Student: A lone arginine sits at the edge of this site, which is otherwise made of acidic, polar and hydrophobic side chains. The protein is a phosphopantetheine-binding protein from Halobacteria.

Target: MAESVSDTIQNIIATVTRVDTDEFDGDTHFQDDLDVASLQIVEIAELTIQEVDGVVEIPDDDLVELETVADFTAYVEERAEPKAAN

The starting design is a 94-residue minibinder: SELSPEEREEFEARLQTLKEHVEALKKLAERIETEDDVEPLAEEAFEFFEAAREIVASLSLEELREASQVIRAAARTRIRIERALAEHEKRKAQ

Here is the predicted structure of the unmutated complex.
Amino acid sequence: MAESVSDTIQNIIATVTRVDTDEFDGDTHFQDDLDVASLQIVEIAELTIQEVDGVVEIPDDDLVELETVADFTAYVEERAEPKAAN
Amino acid sequence: SELSPEEREEFEARLQTLKEHVEALKKLAERIETEDDVEPLAEEAFEFFEAAREIVASLSLEELREASQVIRAAARTRIRIERALAEHEKRKAQ
């Protein structure tokens, strides 16, 4: 079974923040709940660009509007390309 | 531009410092990828990342937009260093 975009995003967030994936969910806020600094938000975005096919950029104007894990995940899901056809 | 001349001079100085920190971090990344004794390198990298984080935290929204390329370079370099440290831990465990 191919890893979903949501699973990929959760792993990226966990990697950057060092918070386990079972400690947050889609309703979690990057700043208020995870205390994510501005540099860390950019780290999450850059790692997503590297790991998710089809996501070639996440402009700053869009990034500042993505307040929760779910907001970020939906943004990426809308832009991601399927990896392999099934 | 929305920056006054004084604000622009201060921003340019902070941006230059940030660029220098990113260049130092890139050199540390290369050393961490190749050397066996990475603990002092990781400690040094942590200090540069903390300094970079403080600079980025001091920037206004307008300054963040102008510094975006450098901030993204800092983020990519941190990703590179964390991967290098993880790879070193895997080799050490074997």

How do they meet?

Tutor: Every structure and binding outcome here comes from evaluating computer models, with nothing measured. The binder lays its third helix across the target's V42, E43, E46 and L47, reaching D60 and D61 at one end and that arginine, R18, at the other. Substitutions are always in the binder, and the residues they touch are the target's. Each variant is compared with the reference, the best design so far.

Student: Take L64K with R76F. L64 has no consistent partner, while R76 lies against E46 and forms a salt bridge with it.

Tutor: Predicted binding is much weaker, and the model cannot place the binder reliably. Phenylalanine cannot pair with a carboxylate, which may matter, but the new lysine could share the blame.

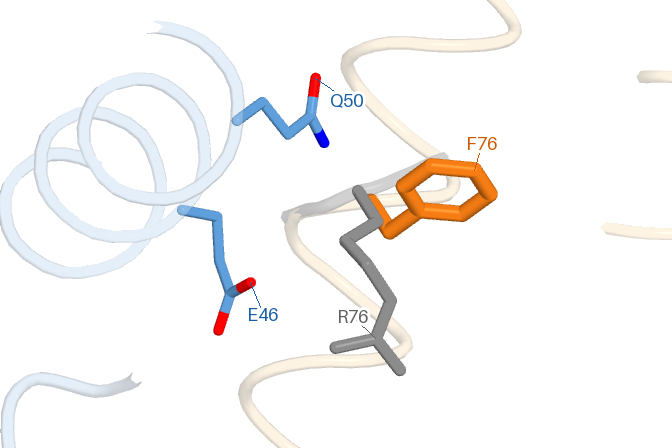
R76F near the target's E46 and Q50, with the old side chain gray, the new one orange and target residues blue. Throughout, dashed lines are the polar contacts of just the one model drawn; some don't hold up in repeat predictions, and the text doesn't count them.

Student: What about R76K with E82L? R76 pairs with E46, and E82 with R18.

Tutor: Predicted affinity falls, with no dependable binding arrangement. Lysine keeps the positive charge while leucine gives up a negative one, but this variant cannot separate their effects.

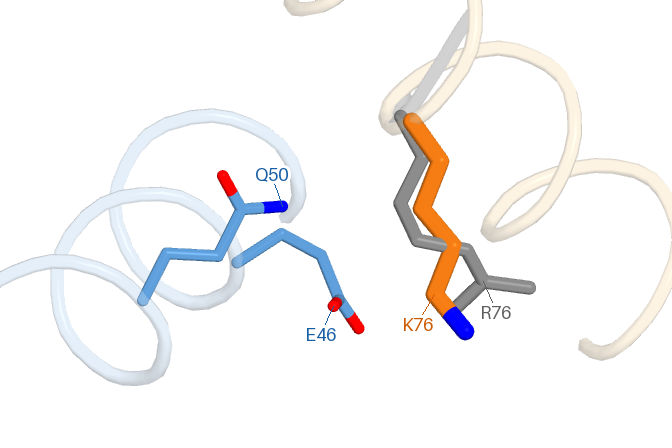
R76K beside the target's E46 and Q50.

Student: And R72Y with I79L? R72 rests on V42 and E46, forms salt bridges with E46 and D60, and hydrogen-bonds to the I58 backbone. I79 sits against E46 and L47.

Tutor: Predicted affinity falls steeply, and the placement is uncertain. Tyrosine cannot reproduce arginine's charged network, a plausible cause, though leucine's different branching may also hurt.

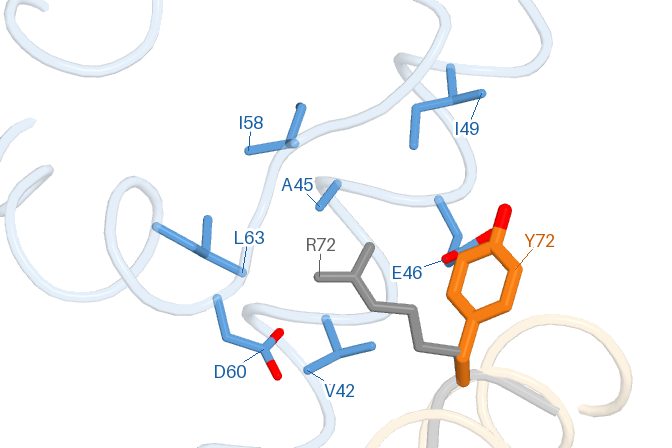
R72Y, overlaid on the reference pose, among the target's V42, E46, I58 and D60.

Student: R65 forms a salt bridge with D61. What does R65V do alone?

Tutor: It weakens predicted binding and leaves the docking unsettled. Valine is short and uncharged, so the pairing with D61 probably helps hold this end of the helix.

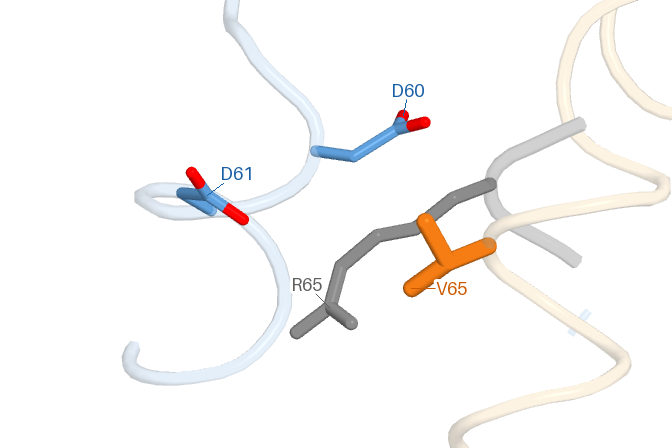
R65V near the target's D60 and D61.

Student: Suppose we combine R72M and A74I. R72 links E46, D60 and the I58 backbone, while A74 just grazes L39.

Tutor: The prediction is far weaker binding, without a trustworthy complex. Methionine offers a long nonpolar chain but no charge for the acids. Isoleucine might also crowd L39.

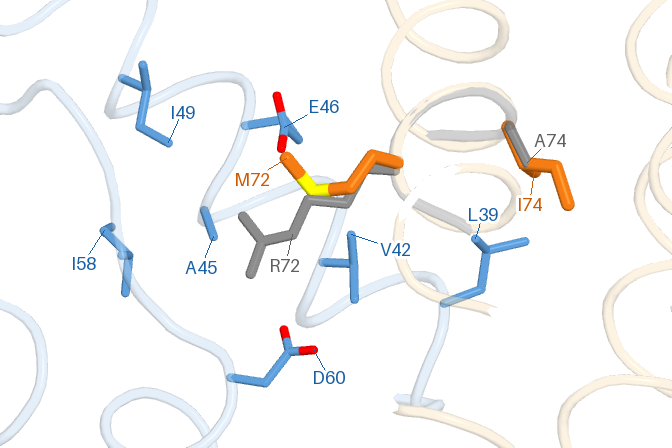
R72M and A74I, overlaid on the reference pose, near the target's L39, V42, E46 and D60.

Student: What of E82L by itself, at the residue that pairs with R18?

Tutor: Predicted affinity drops, and the binder has no clear position. The lost salt bridge may matter in this design, or leucine may simply suit the spot poorly. This substitution could also account for the earlier result with R76K.

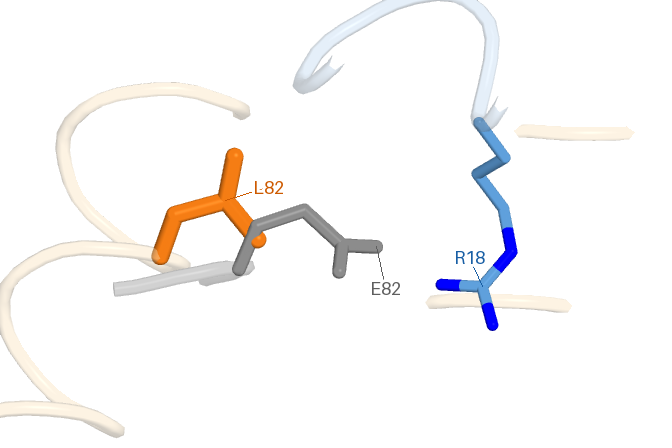
E82L opposite the target's R18.

Student: Consider I71V with I79T. I71 contacts V42, and I79 contacts E46 and L47.

Tutor: Binding is predicted to be much weaker, with no convincing fit. Both side chains shrink and threonine adds polarity, so reduced hydrophobic contact is a reasonable guess.

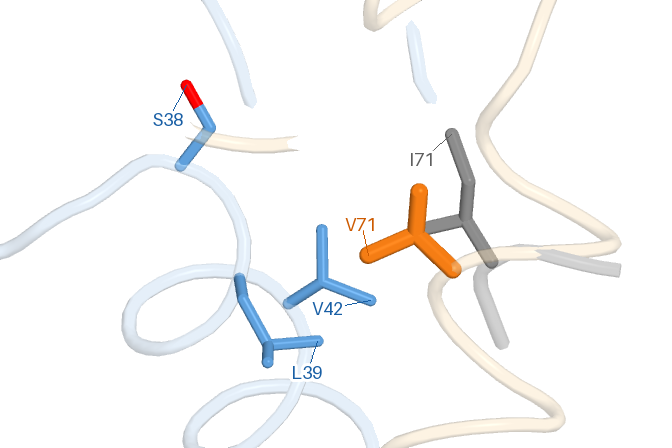
I71V near the target's S38, L39 and V42.

Student: How do R53E and A75P fare? R53, on the second helix, brushes A37 and L39, and A75 nestles against V42 and E43.

Tutor: Predicted binding weakens, and the interface is poorly defined. Proline tends to disrupt helices, and the charge reversal brings another acid toward an acidic target. Either could be responsible.

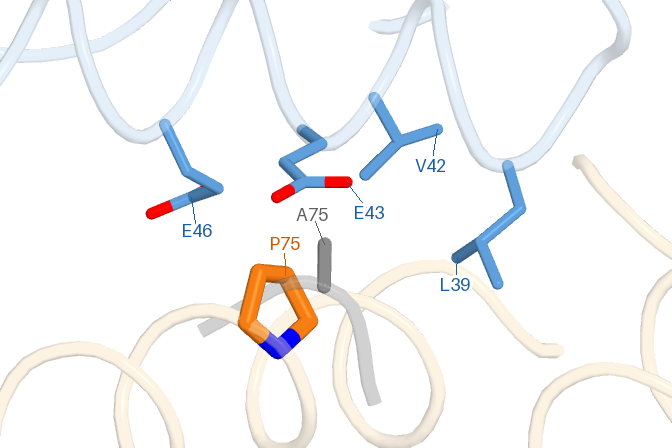
A75P facing the target's L39, V42, E43 and E46.

Student: Then S68N with R72K? S68 hydrogen-bonds to D60, which R72 also engages along with E46.

Tutor: There is a large fall in predicted affinity, and no reliable structure to inspect. Keeping the charge is not enough in this pair. Lysine may miss the hydrogen bonds that arginine's broad guanidinium group makes, or asparagine may fit badly beside D60.

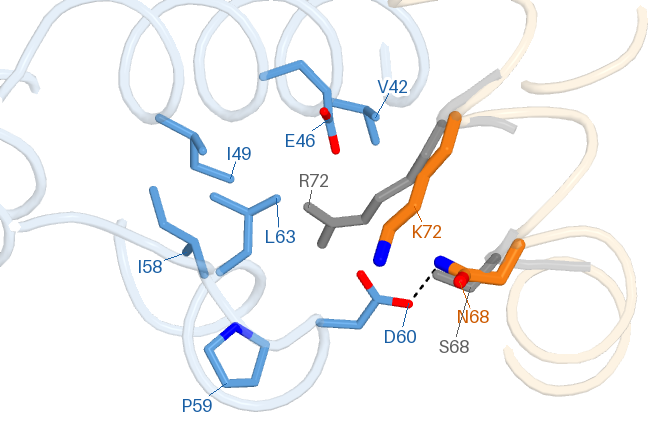
R72K and S68N around the target's E46, I58 and D60.

Student: What happens with I79L and R83Y? I79 lies on E46 and L47, while R83 hydrogen-bonds to Q50 and pairs with E51.

Tutor: Predicted binding is far weaker, and the orientation is in doubt. Tyrosine forfeits the charge that complements E51. However, I79L has now appeared in two sharply weaker variants and remains a suspect too.

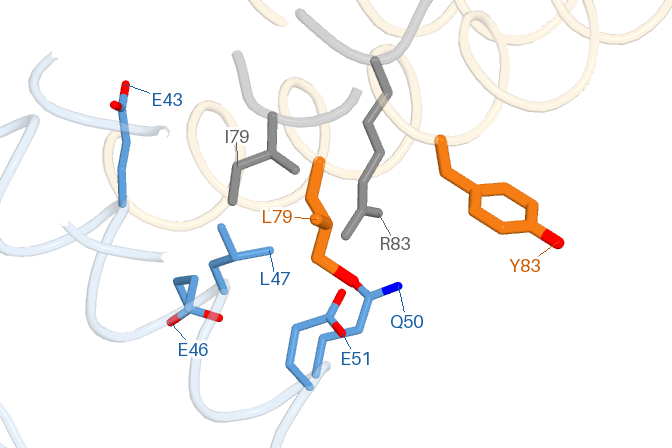
I79L and R83Y near the target's E46, L47, Q50 and E51.

Student: And R72H with A75I? R72 spans E46 and D60, and A75 sits close to V42 and E43.

Tutor: Predicted affinity falls, again without a settled complex. Histidine is shorter and mostly neutral, and isoleucine may be too bulky where the helices come close.

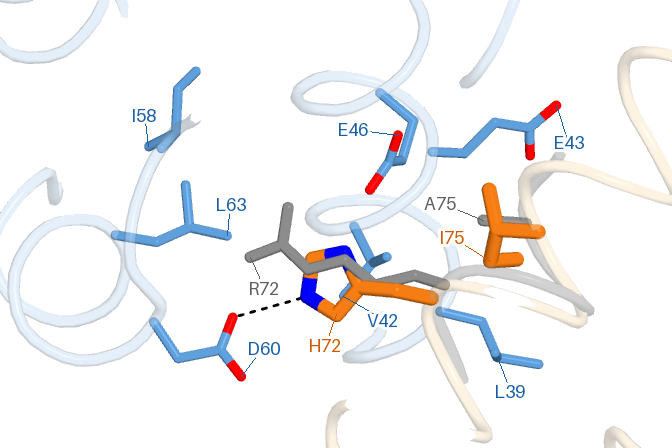
R72H and A75I near the target's V42, E43, E46 and D60.

Student: Q69 has no lasting contact with the target. What does Q69E do?

Tutor: Predicted binding is stronger, and this variant becomes the reference. E69 has no lasting partner either, so the contacts don't explain the gain. It might steady the helix by pairing with nearby binder arginines.

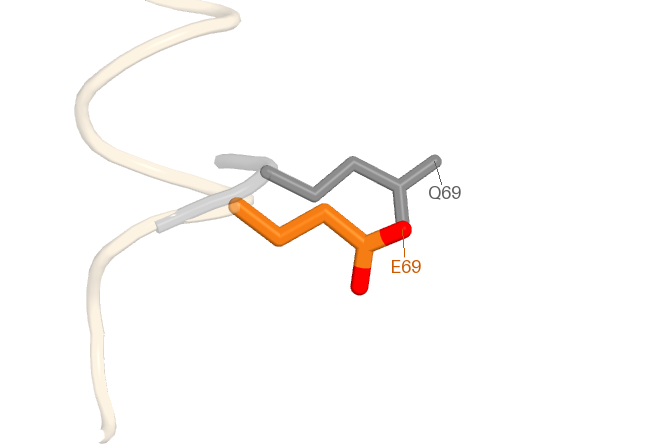
Q69E, with no target residue near enough to be drawn.

Student: Now L64M with R78F. In this reference L64 rests on S38. R78 lies against E43 and pairs with it, but is also close to the positive R18.

Tutor: Predicted affinity rises sharply, and both substitutions carry forward. M64 only skims S38 and D60, F78 lightly touches E43, and the binder's R53 settles onto L39. Relieving repulsion from R18 may outweigh the lost salt bridge, though neither substitution can be credited alone.

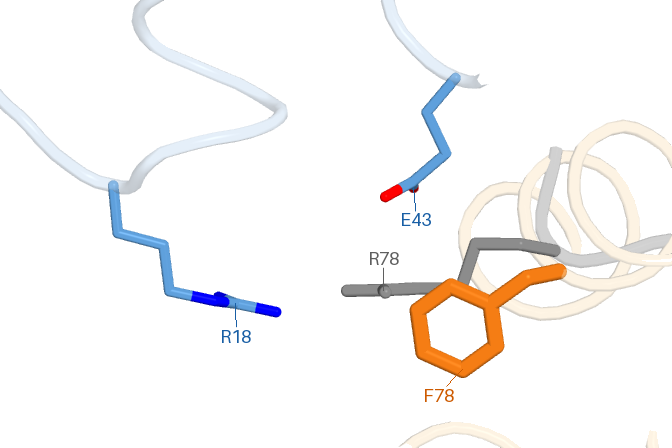
R78F near the target's R18 and E43.

Student: What about R72W alone, at the arginine that contacts V42, E46, D60 and the I58 backbone?

Tutor: Predicted binding is weaker. Tryptophan lies against V42, A45, E46 and I49 and hydrogen-bonds to D60, but the position's salt bridges and backbone bond disappear. The binder's R76 also loses its salt bridge with E46. Added nonpolar contact apparently cannot replace that network.

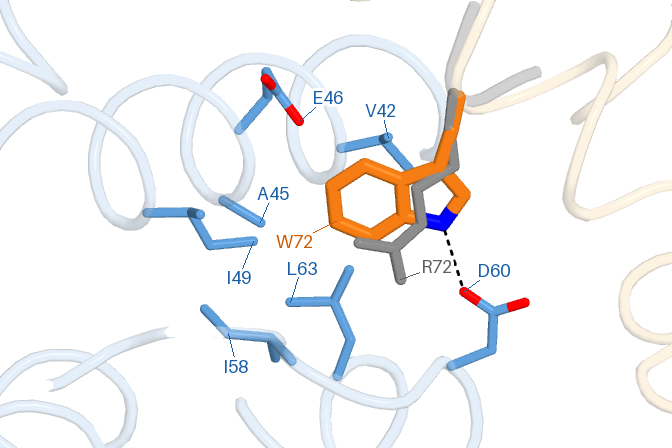
R72W among the target's V42, A45, E46, I49 and D60.

Student: Try E50A with R53I, both on the second helix. The binder's E50 has no regular partner, and R53 now leans on L39 and Q40.

Tutor: Predicted affinity rises, making this the new reference. A50 stays out of contact, and I53 keeps L39 and Q40. Isoleucine may be a better neighbor for the hydrophobic L39, while removing a glutamate could ease repulsion from this acidic target.

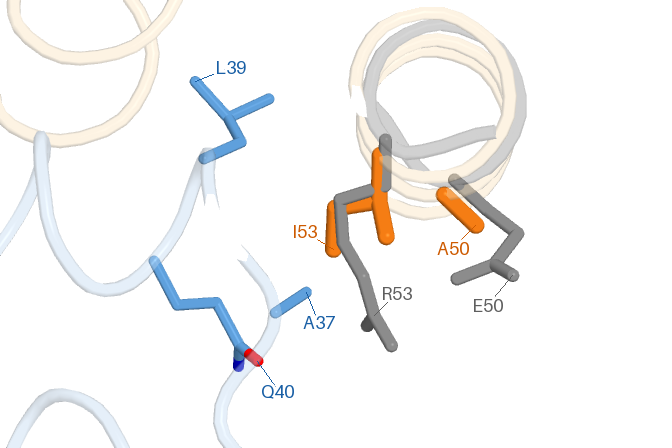
R53I and E50A near the target's A37, L39 and Q40.

Student: And I71L with A75K? Both original residues touch V42, and A75 also meets E43.

Tutor: Much weaker binding is predicted, with no credible docking. Lysine might seem to suit E43, but there may be no room for it. Leucine could also fit V42 less well.

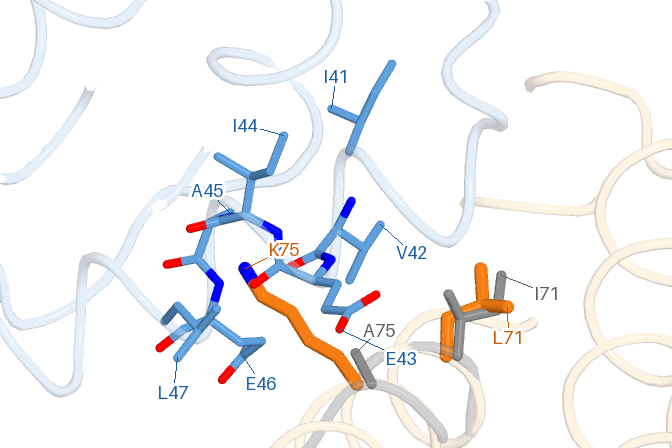
A75K and I71L, overlaid on the reference pose, near the target's V42, E43 and E46.

Student: The binder's F46 makes only glancing contact with R18. What follows from F46D?

Tutor: Predicted binding is essentially unchanged, so the reference stays. Aspartate also just grazes R18 and forms no salt bridge, perhaps because it is too peripheral.

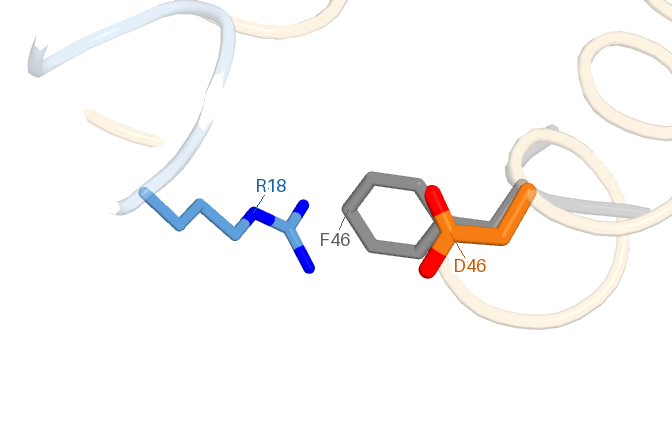
F46D near the target's R18.

Student: How about L61Y? The binder's L61 lightly touches the target's V64.

Tutor: Predicted affinity holds about level, and the substitution is not kept. Tyrosine rests on V64 and hydrogen-bonds to D61 and the D60 backbone. Bonds at an exposed edge may do little more than replace those to water.

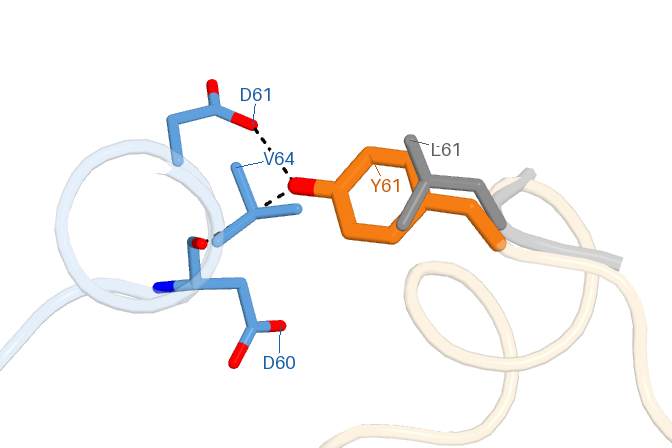
L61Y beside the target's D60, D61 and V64.

Student: And E82V with L85V? E82 still pairs with R18, and L85 has no steady partner.

Tutor: Predicted binding stays about the same, and the reference stands. Neither valine keeps a contact, so the R18 salt bridge looks dispensable here. The earlier E82L result could reflect leucine itself or a design more dependent on that bridge.

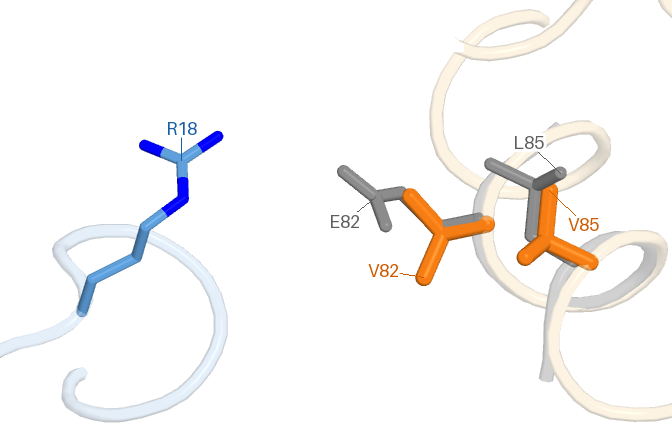
E82V and L85V, shown with the target's R18.

Student: Which design comes out best overall?

Tutor: The one carrying E50A, R53I, L64M, Q69E and R78F. Its predicted binding is much stronger than the starting design's, and its interface is modelled with confidence.

Final design: SELSPEEREEFEARLQTLKEHVEALKKLAERIETEDDVEPLAEEAFEFFAAAIEIVASLSLEEMREASEVIRAAARTFIRIERALAEHEKRKAQ

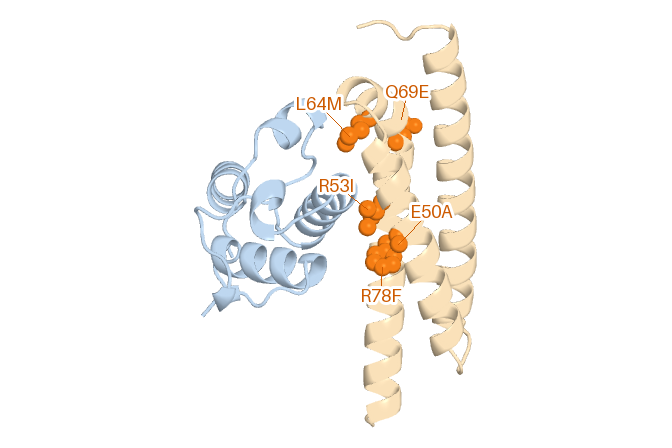
The final complex, with the target pale blue, the binder pale orange and side chains that differ from the start as orange spheres.

Student: So what does this target want from a binder?

Tutor: The predictions favor arginines facing its acids. The binder's R72 joins E46, D60 and the I58 backbone, and R65 pairs with D61; each is supported by a single substitution. The evidence comes only from combined substitutions for R76 against E46, R83 against Q50 and E51, and the small, polar S68 beside D60.

They also favor a close nonpolar fit: I71 on V42, I79 against E43, E46 and L47, and a small residue at position 75. The binder's F49, I53, V56 and A74 cover the target's L39.

What the predictions discourage is replacing R72 or R65 and, more tentatively, putting bulk or proline at 75, altering the isoleucines at 71 and 79, or keeping a positive charge at 78 beside R18. Extra hydrogen bonds at the rim bring no predicted gain, and an acid at 82 appears optional once the other substitutions are in place.